Q: The target is a protein containing the C-terminal domain of sporulation initiation factor Spo0A, from Lachnospiraceae. How does the starting minibinder sit on it?

Target: MSPEHNAIRHLLMSLGATPNYIGFRYTVHALSLSLEQDERLTHVSKYLYPDIASHYHTTYMAVERDIRTLISVIWRNNPQLMHELAGHELKQKPTTAQFLSILTVYLSASEP

Starting design: SREERREAARRLLRALSRELEVDRELGALRVFSFGASVFVAVAPAYRDDPRVQRALRRAARIAAEYGFEPPPGSPVEIPVLRLRAR

Here is the predicted structure of the unmutated complex.
Amino acid sequence: MSPEHNAIRHLLMSLGATPNYIGFRYTVHALSLSLEQDERLTHVSKYLYPDIASHYHTTYMAVERDIRTLISVIWRNNPQLMHELAGHELKQKPTTAQFLSILTVYLSASEP
Amino acid sequence: SREERREAARRLLRALSRELEVDRELGALRVFSFGASVFVAVAPAYRDDPRVQRALRRAARIAAEYGFEPPPGSPVEIPVLRLRAR
Repeated sequence: MSPEHNAIRHLLMSLGATPNYIGFRYTVHALSLSLEQDERLTHVSKYLYPDIASHYHTTYMAVERDIRTLISVIWRNNPQLMHELAGHELKQKPTTAQFLSILTVYLSASEP
Repeated sequence: SREERREAARRLLRALSRELEVDRELGALRVFSFGASVFVAVAPAYRDDPRVQRALRRAARIAAEYGFEPPPGSPVEIPVLRLRAR
């Protein structure tokens, strides 16, 4: 397990997610890919789901749904940390693309 | 260099893991690193716990000894402390 995967897992668990959710590993994978790529975050999320689906032998729709379910768990368990990661108060539960963007930007800023 | 900053973060991570061992074992704090930064995240149930707040102040003091500081203007009771080299 790479050091980056370990940090992503710790962050997700601090948000109240647990590895027993199928979307957990999809989210770790998505964030790992997003952190390795350039600044095309919007296009990366559309590109990311098909790659994850291929890797885990499932569908794009299942990946997106399972990540969305994980986000609902996070929003219920630790919305305050989500506001801190976003740098502002979120008025509602973020979409999957917004969530991935927030975490990617936050973690990217940790490498000056 | 980049690798020097990452190694410095790993040294701080080890020091904080030792210092905060009890709070970590209680599940009150998580300590981890990413790149050249070290993080101390607070579990929601412990956000207002005076022991955890003292532990966060200790963590900041130790980080300063290692040349790390939180972002300017960090609030007193925050859900995550991000420490970056000065």

A: Structures and outcomes here are computer predictions, not laboratory measurements. The binder lays its strands across a mostly helical site. On strand 1, R30 meets target M13 and S14, F32 covers target A7, H10 and L11, and F34 nestles among target E4, A7, L35 and L107. Binder S37, F39, R82 and R84 engage the target from Y106 to P112, while binder P79 and V80 lie against target L81. From the binder's first helix, R2 and R6 form salt bridges with target E111.

Q: What does the binder mutation I78P do?

A: It is expected to enhance affinity greatly, so this variant becomes the parent, the design that further mutations build on. Neither residue at this loop position steadily touches the target, and binder R82 loses its hydrogen bond to the backbone of target Y106, so the contacts do not explain the gain. Proline may stiffen the loop in a useful shape.

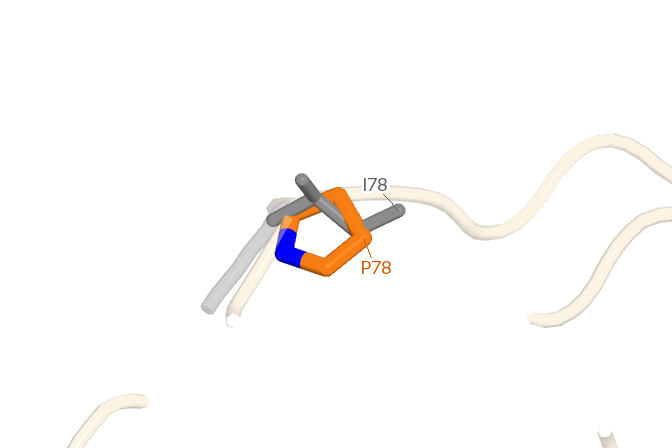
Close-up of I78P, with the old side chain gray and the new one orange; target residues, blue in close-ups, are too distant to be drawn here. The close-ups each come from a single predicted structure, whose polar contacts are dashed; the text counts only contacts that most of the models share.

Q: What about S33W?

A: A large drop in affinity is predicted. On strand 1, serine only grazes target A7, whereas tryptophan leans on target P3. Binder A36 also gains contacts with target S110 and P112, and binder P75 with target E84. These additions do not account for the loss, though the bulky ring may shift how the strand sits.

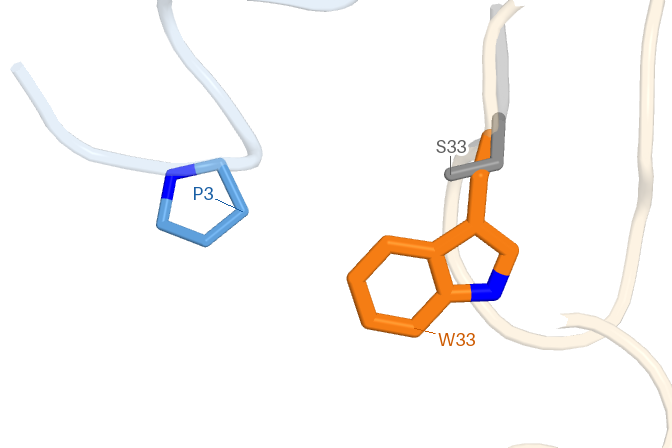
S33W is shown with target P3.

Q: And R30V/S37K?

A: The pair is expected to reduce affinity sharply, and the variant cannot be placed reliably on the target. In the parent, R30 lies along target M13 and S14, and S37, on strand 2, hydrogen-bonds to the backbone of target S110. Valine may lack the reach and lysine may be too long, but their effects cannot be separated.

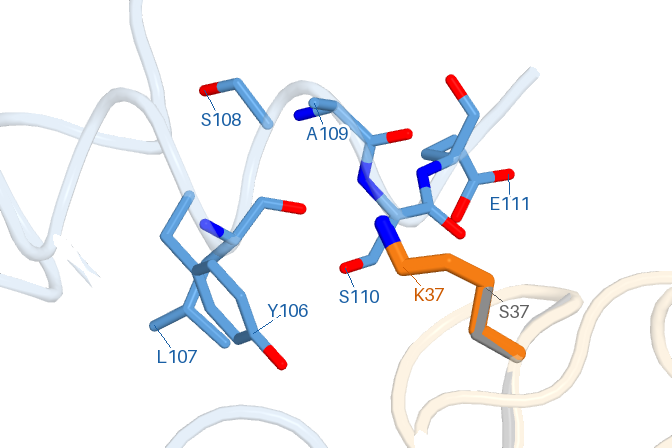
S37K is laid onto the parent's pose, beside target Y106 through E111.

Q: How does R30Y fare?

A: It is expected to reduce affinity. Tyrosine keeps the contacts with target M13 and S14 and adds target H10, while binder P44 reaches target S14. Nothing there explains the decline; perhaps the flexible, charged arginine suits this patch better than a rigid ring.

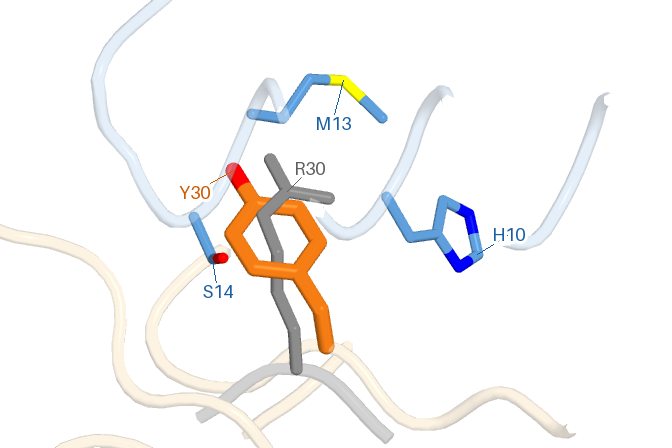
R30Y appears with target H10, M13 and S14.

Q: What happens with F34R/R84K?

A: Predicted affinity falls steeply, and no dependable binding arrangement emerges. The parent's F34 fills a largely nonpolar patch around target A7, L35 and L107, where burying a charge would probably be costly. Its loop residue R84 hydrogen-bonds to the backbone of target A109, however, so either mutation could contribute.

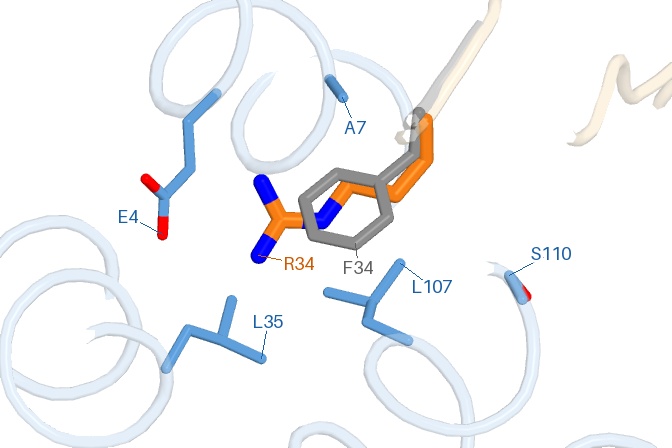
F34R is overlaid on the parent's pose, with target E4, A7, L35, L107 and S110.

Q: What does P79S change?

A: It is expected to enhance affinity, and joins I78P in the parent. Proline in this loop rests against target L81 and E84. Serine keeps the first contact and hydrogen-bonds to target E84 through both side chain and backbone. Its hydroxyl and backbone NH, which proline lacks, plausibly suit that carboxylate. Binder V80 adds a backbone hydrogen bond to the same glutamate, and binder P75 settles against it. Binder R82 regains its bond to target Y106, although binder R2 loses its salt bridge.

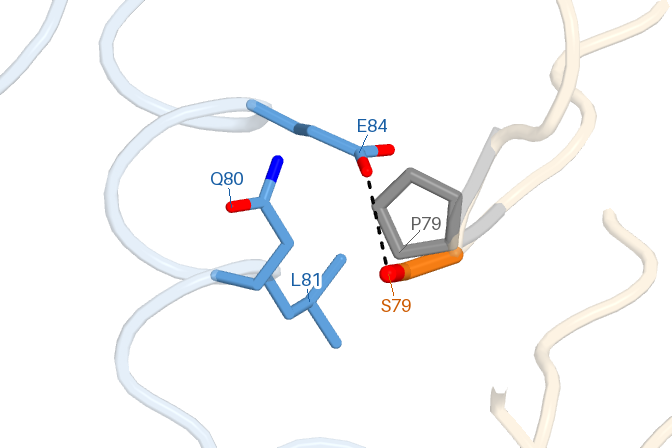
P79S is shown with target Q80, L81 and E84.

Q: How about R30Y/F34R?

A: This combination is expected to reduce affinity greatly. Its position on the target is too uncertain to describe new contacts. Both mutations alter strand 1, and a charge in place of the ring that meets target L35 and L107 is a plausible problem, but R30Y was also unfavorable alone.

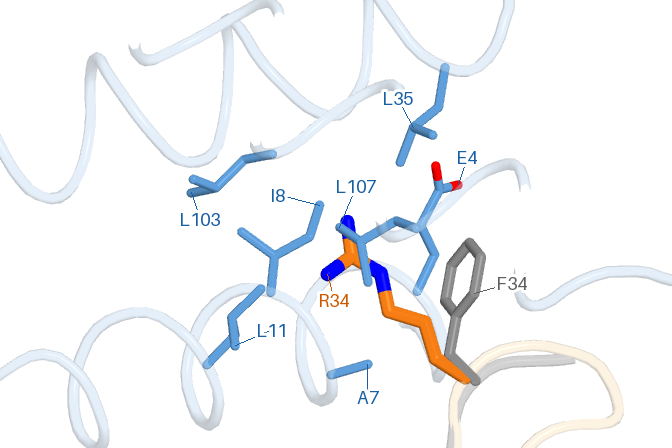
F34R is placed on the parent's pose among target residues including A7, L11, L35 and L107.

Q: And F34I/V80A?

A: Much weaker binding is predicted. Isoleucine touches target L107 and S110 but gives up phenylalanine's contacts with target E4, A7 and L35. On strand 3, valine lay against target L81 and made a backbone hydrogen bond to target E84; alanine hardly reaches either. Binder F32 also loses target A7, and binder F39 loses target S110. Size probably matters as well as nonpolar character, though neither mutation is isolated.

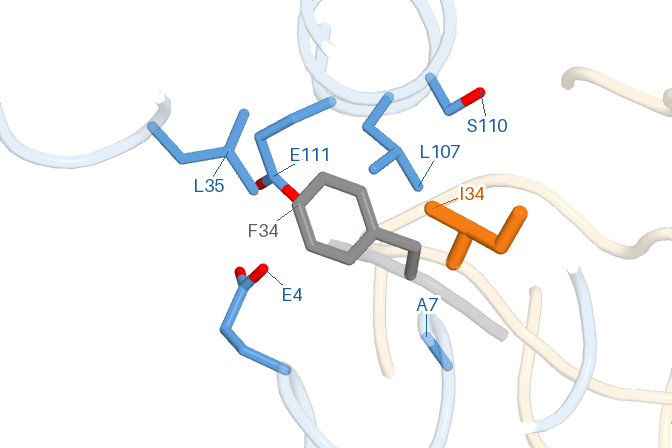
F34I appears with target E4, A7, L35, L107, S110 and E111.

Q: What is the effect of S79E?

A: It is expected to reduce affinity substantially. Glutamate retains the contact with target L81 and the backbone bond to target E84, but its side chain bonds to target N78, where serine's bonded to E84. Placing a second negative charge near that target glutamate is probably unfavorable. Farther away, binder R30 parts from target S14, and binder F32 from target L11.

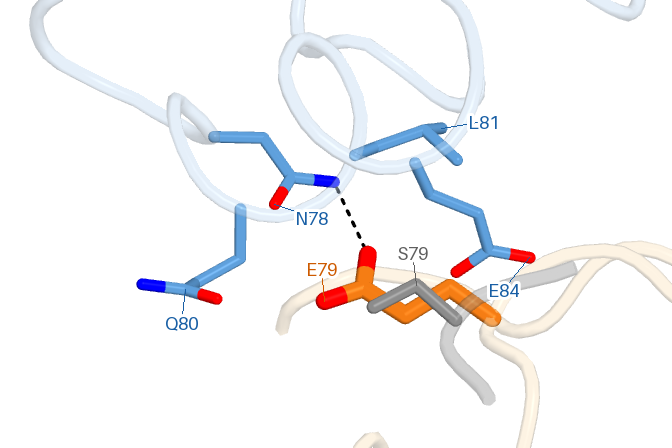
S79E is shown with target N78, Q80, L81 and E84.

Q: How does F39W compare with the parent?

A: Its predicted affinity is far lower. On strand 2, phenylalanine touches target Y106 and S110. Tryptophan keeps both, adds target L11 and L107, and hydrogen-bonds to target S110, which binder F34 now touches too. The extra contacts leave the loss unexplained, although the larger ring may crowd an already filled space.

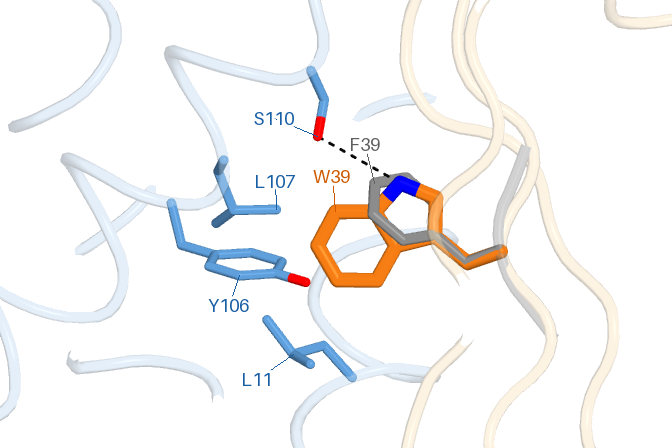
F39W is drawn with target L11, Y106, L107 and S110.

Q: What about G35Y?

A: It is expected to reduce affinity severely, leaving no trustworthy model of the complex. The glycine only brushes target E111, but it sits in the loop between strands 1 and 2. That turn may need glycine's backbone freedom, or may have no room for a ring.

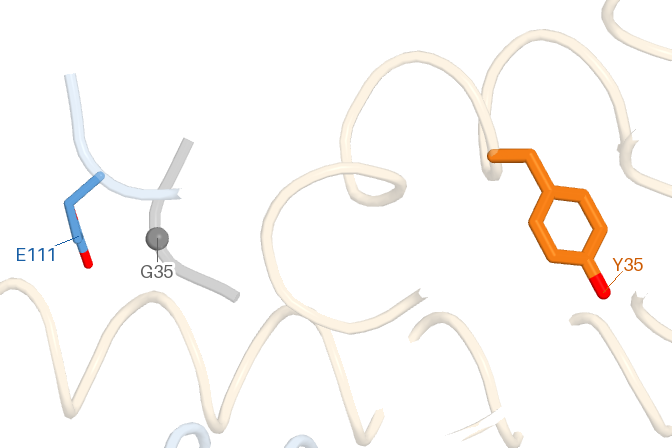
G35Y is laid onto the parent's pose, near target E111.

Q: What comes of R30Y/A41G?

A: Predicted affinity is essentially unchanged, and the parent stays. Tyrosine again adds target H10 to M13 and S14, while binder position 41, on strand 2, skims target S14 either way. Binder P44 trades target N78 for S14 and G16, and binder R2 recovers its salt bridge, but binder V80 and R82 lose their hydrogen bonds to target E84 and Y106. Glycine might help accommodate the tyrosine, though the parent has also changed since R30Y alone.

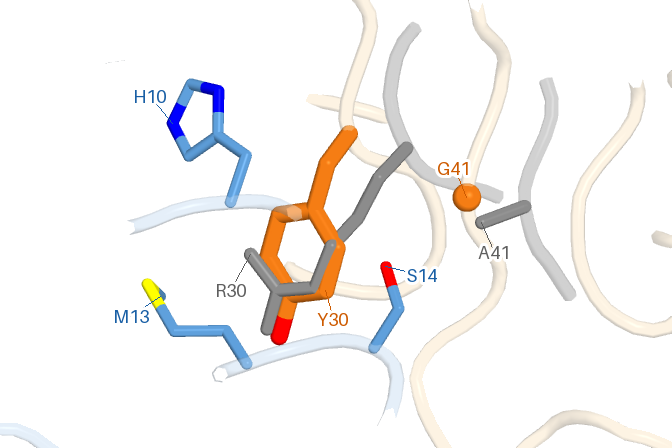
R30Y/A41G is shown with target H10, M13 and S14.

Q: And S37A?

A: It is expected to leave affinity about the same, and is not kept. Alanine still rests on target S110 but cannot make serine's hydrogen bond to its backbone, and binder F39 loses touch with that residue. This suggests the bond is dispensable when the side chain stays small.

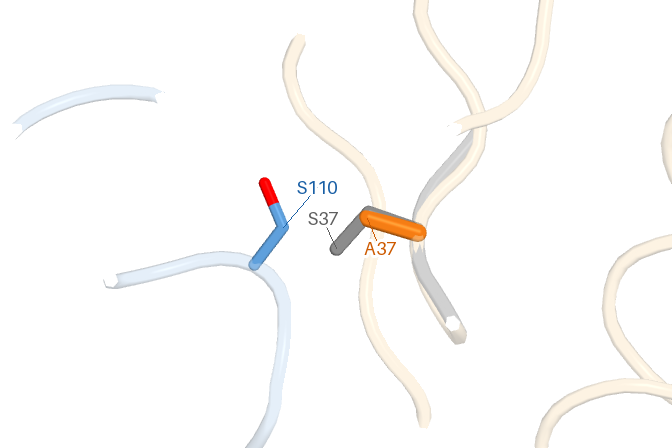
S37A appears beside target S110.

Q: What does F34R/R82A do?

A: A major loss of affinity is expected, with the binder's placement unresolved. The variant removes both the ring facing target L35 and L107 and the strand 3 arginine that lies against target Y106 and bonds to its backbone. Every variant containing F34R fares badly, which casts suspicion on it, but each carries another mutation.

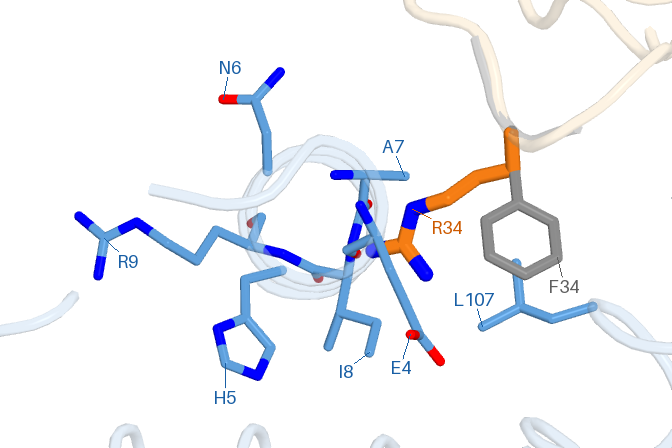
F34R is superimposed on the parent's pose, with target E4 through R9 and L107.

Q: How about V42L?

A: No appreciable change in affinity is predicted, so valine stays. Both side chains sit on strand 2 at the fringe of the interface, scarcely meeting target S14 and N78, which may explain the tolerance. Binder R2 regains its salt bridge with target E111 without evident benefit.

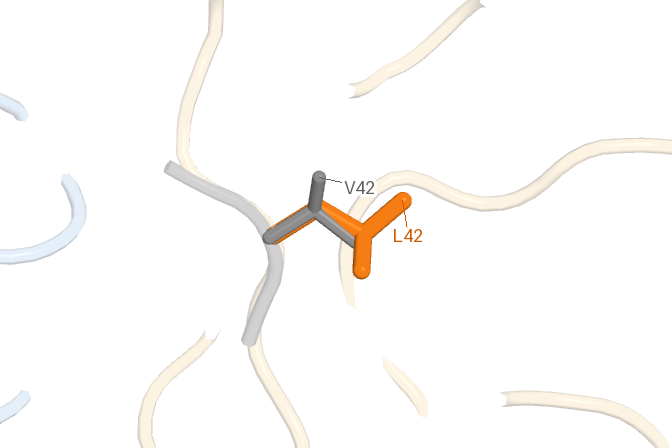
V42L is shown with no target residue near enough to draw.

Q: What happens with A36S/E77P?

A: Together they are expected to enhance affinity, and both enter the parent. Alanine only skirts target S110, E111 and P112, whereas serine in that loop makes a backbone hydrogen bond to target E111. Binder R2 recovers its salt bridge there, while binder R30 loses target S14. In the other binder loop, position 77 has only a glancing contact with target E84 before and after. Proline could steady that loop or relieve repulsion between the glutamates, but neither mutation can take the credit alone.

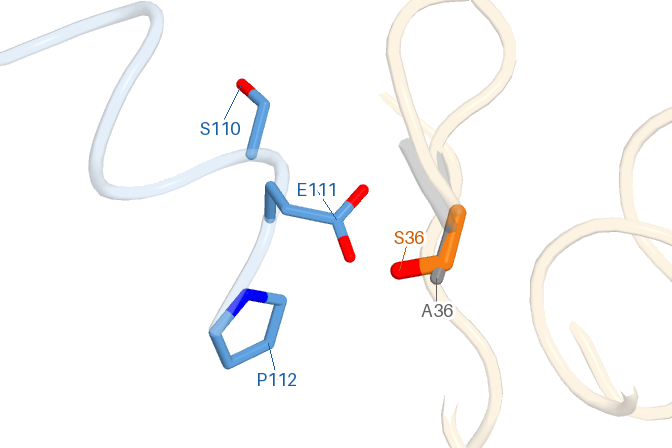
A36S is drawn with target S110, E111 and P112.

Q: And R30A?

A: It is expected to reduce affinity greatly. In this parent, arginine hydrogen-bonds to target H10 and stretches along target H10 and M13. Alanine has only marginal contact with target H10 and S14, and binder R82 loses a hydrogen bond to target S110. A methyl group seems too short to span the gap.

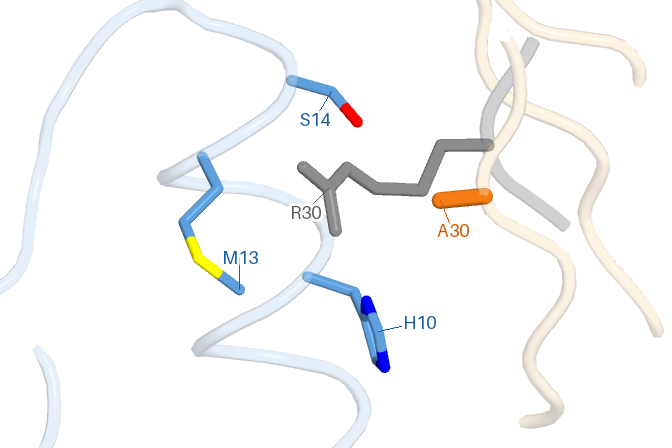
R30A appears with target H10, M13 and S14.

Q: What about P75V?

A: Affinity is expected to hold roughly steady, and the mutation is not carried forward. Proline and valine both rest against target E84, so either compact nonpolar residue appears to serve in this loop.

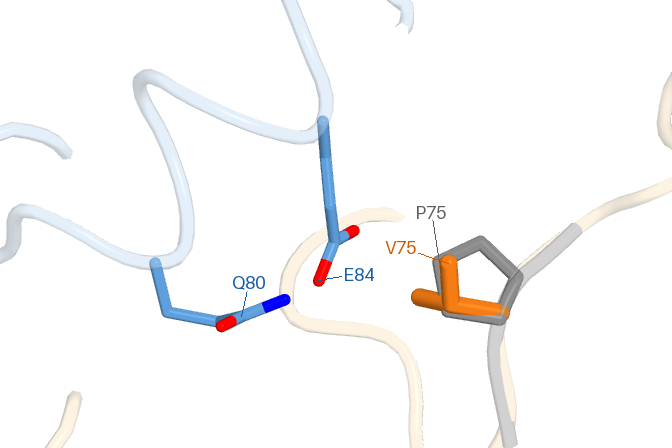
P75V is shown with target Q80 and E84.

Q: Which design comes out best overall?

A: The one carrying A36S/E77P/I78P/P79S. Its interface is modelled with confidence, and its predicted affinity is far above that of the starting design.

Final design: SREERREAARRLLRALSRELEVDRELGALRVFSFGSSVFVAVAPAYRDDPRVQRALRRAARIAAEYGFEPPPGSPVPPSVLRLRAR

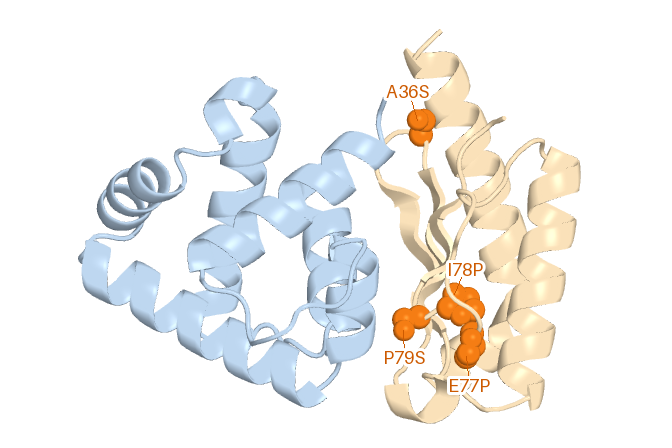
The whole final complex has the target in pale blue and the binder in pale orange, with side chains that differ from the start as orange spheres.

Q: So what does this target want from a binder?

A: The predictions favor an aromatic center, with binder F32, F34 and F39 covering the surface around target A7, L11, L35, Y106 and L107. Beside it, they prefer a long side chain at binder position 30, with arginine the safest choice for target H10 and M13. Binder R2, R6 and the S36 backbone hold target E111, while binder R82 and R84 bond to the target backbone at Y106 and A109.

Near target L81 and E84, they favor a small hydrogen-bond donor at binder position 79, flanked by proline at 78 and the existing valine at 80. Binder S36 and P77 are favored as a pair, and positions 37, 42 and 75 tolerate modest swaps.

On the binder, the predictions argue against tryptophan at 33 or 39, tyrosine in place of G35, alanine at 30 and a negative charge at 79. Charging or shrinking F34 also looks risky, though that evidence comes only from paired mutations. Added contacts alone are a poor guide, since several variants touch more of the target yet are predicted to bind it less tightly.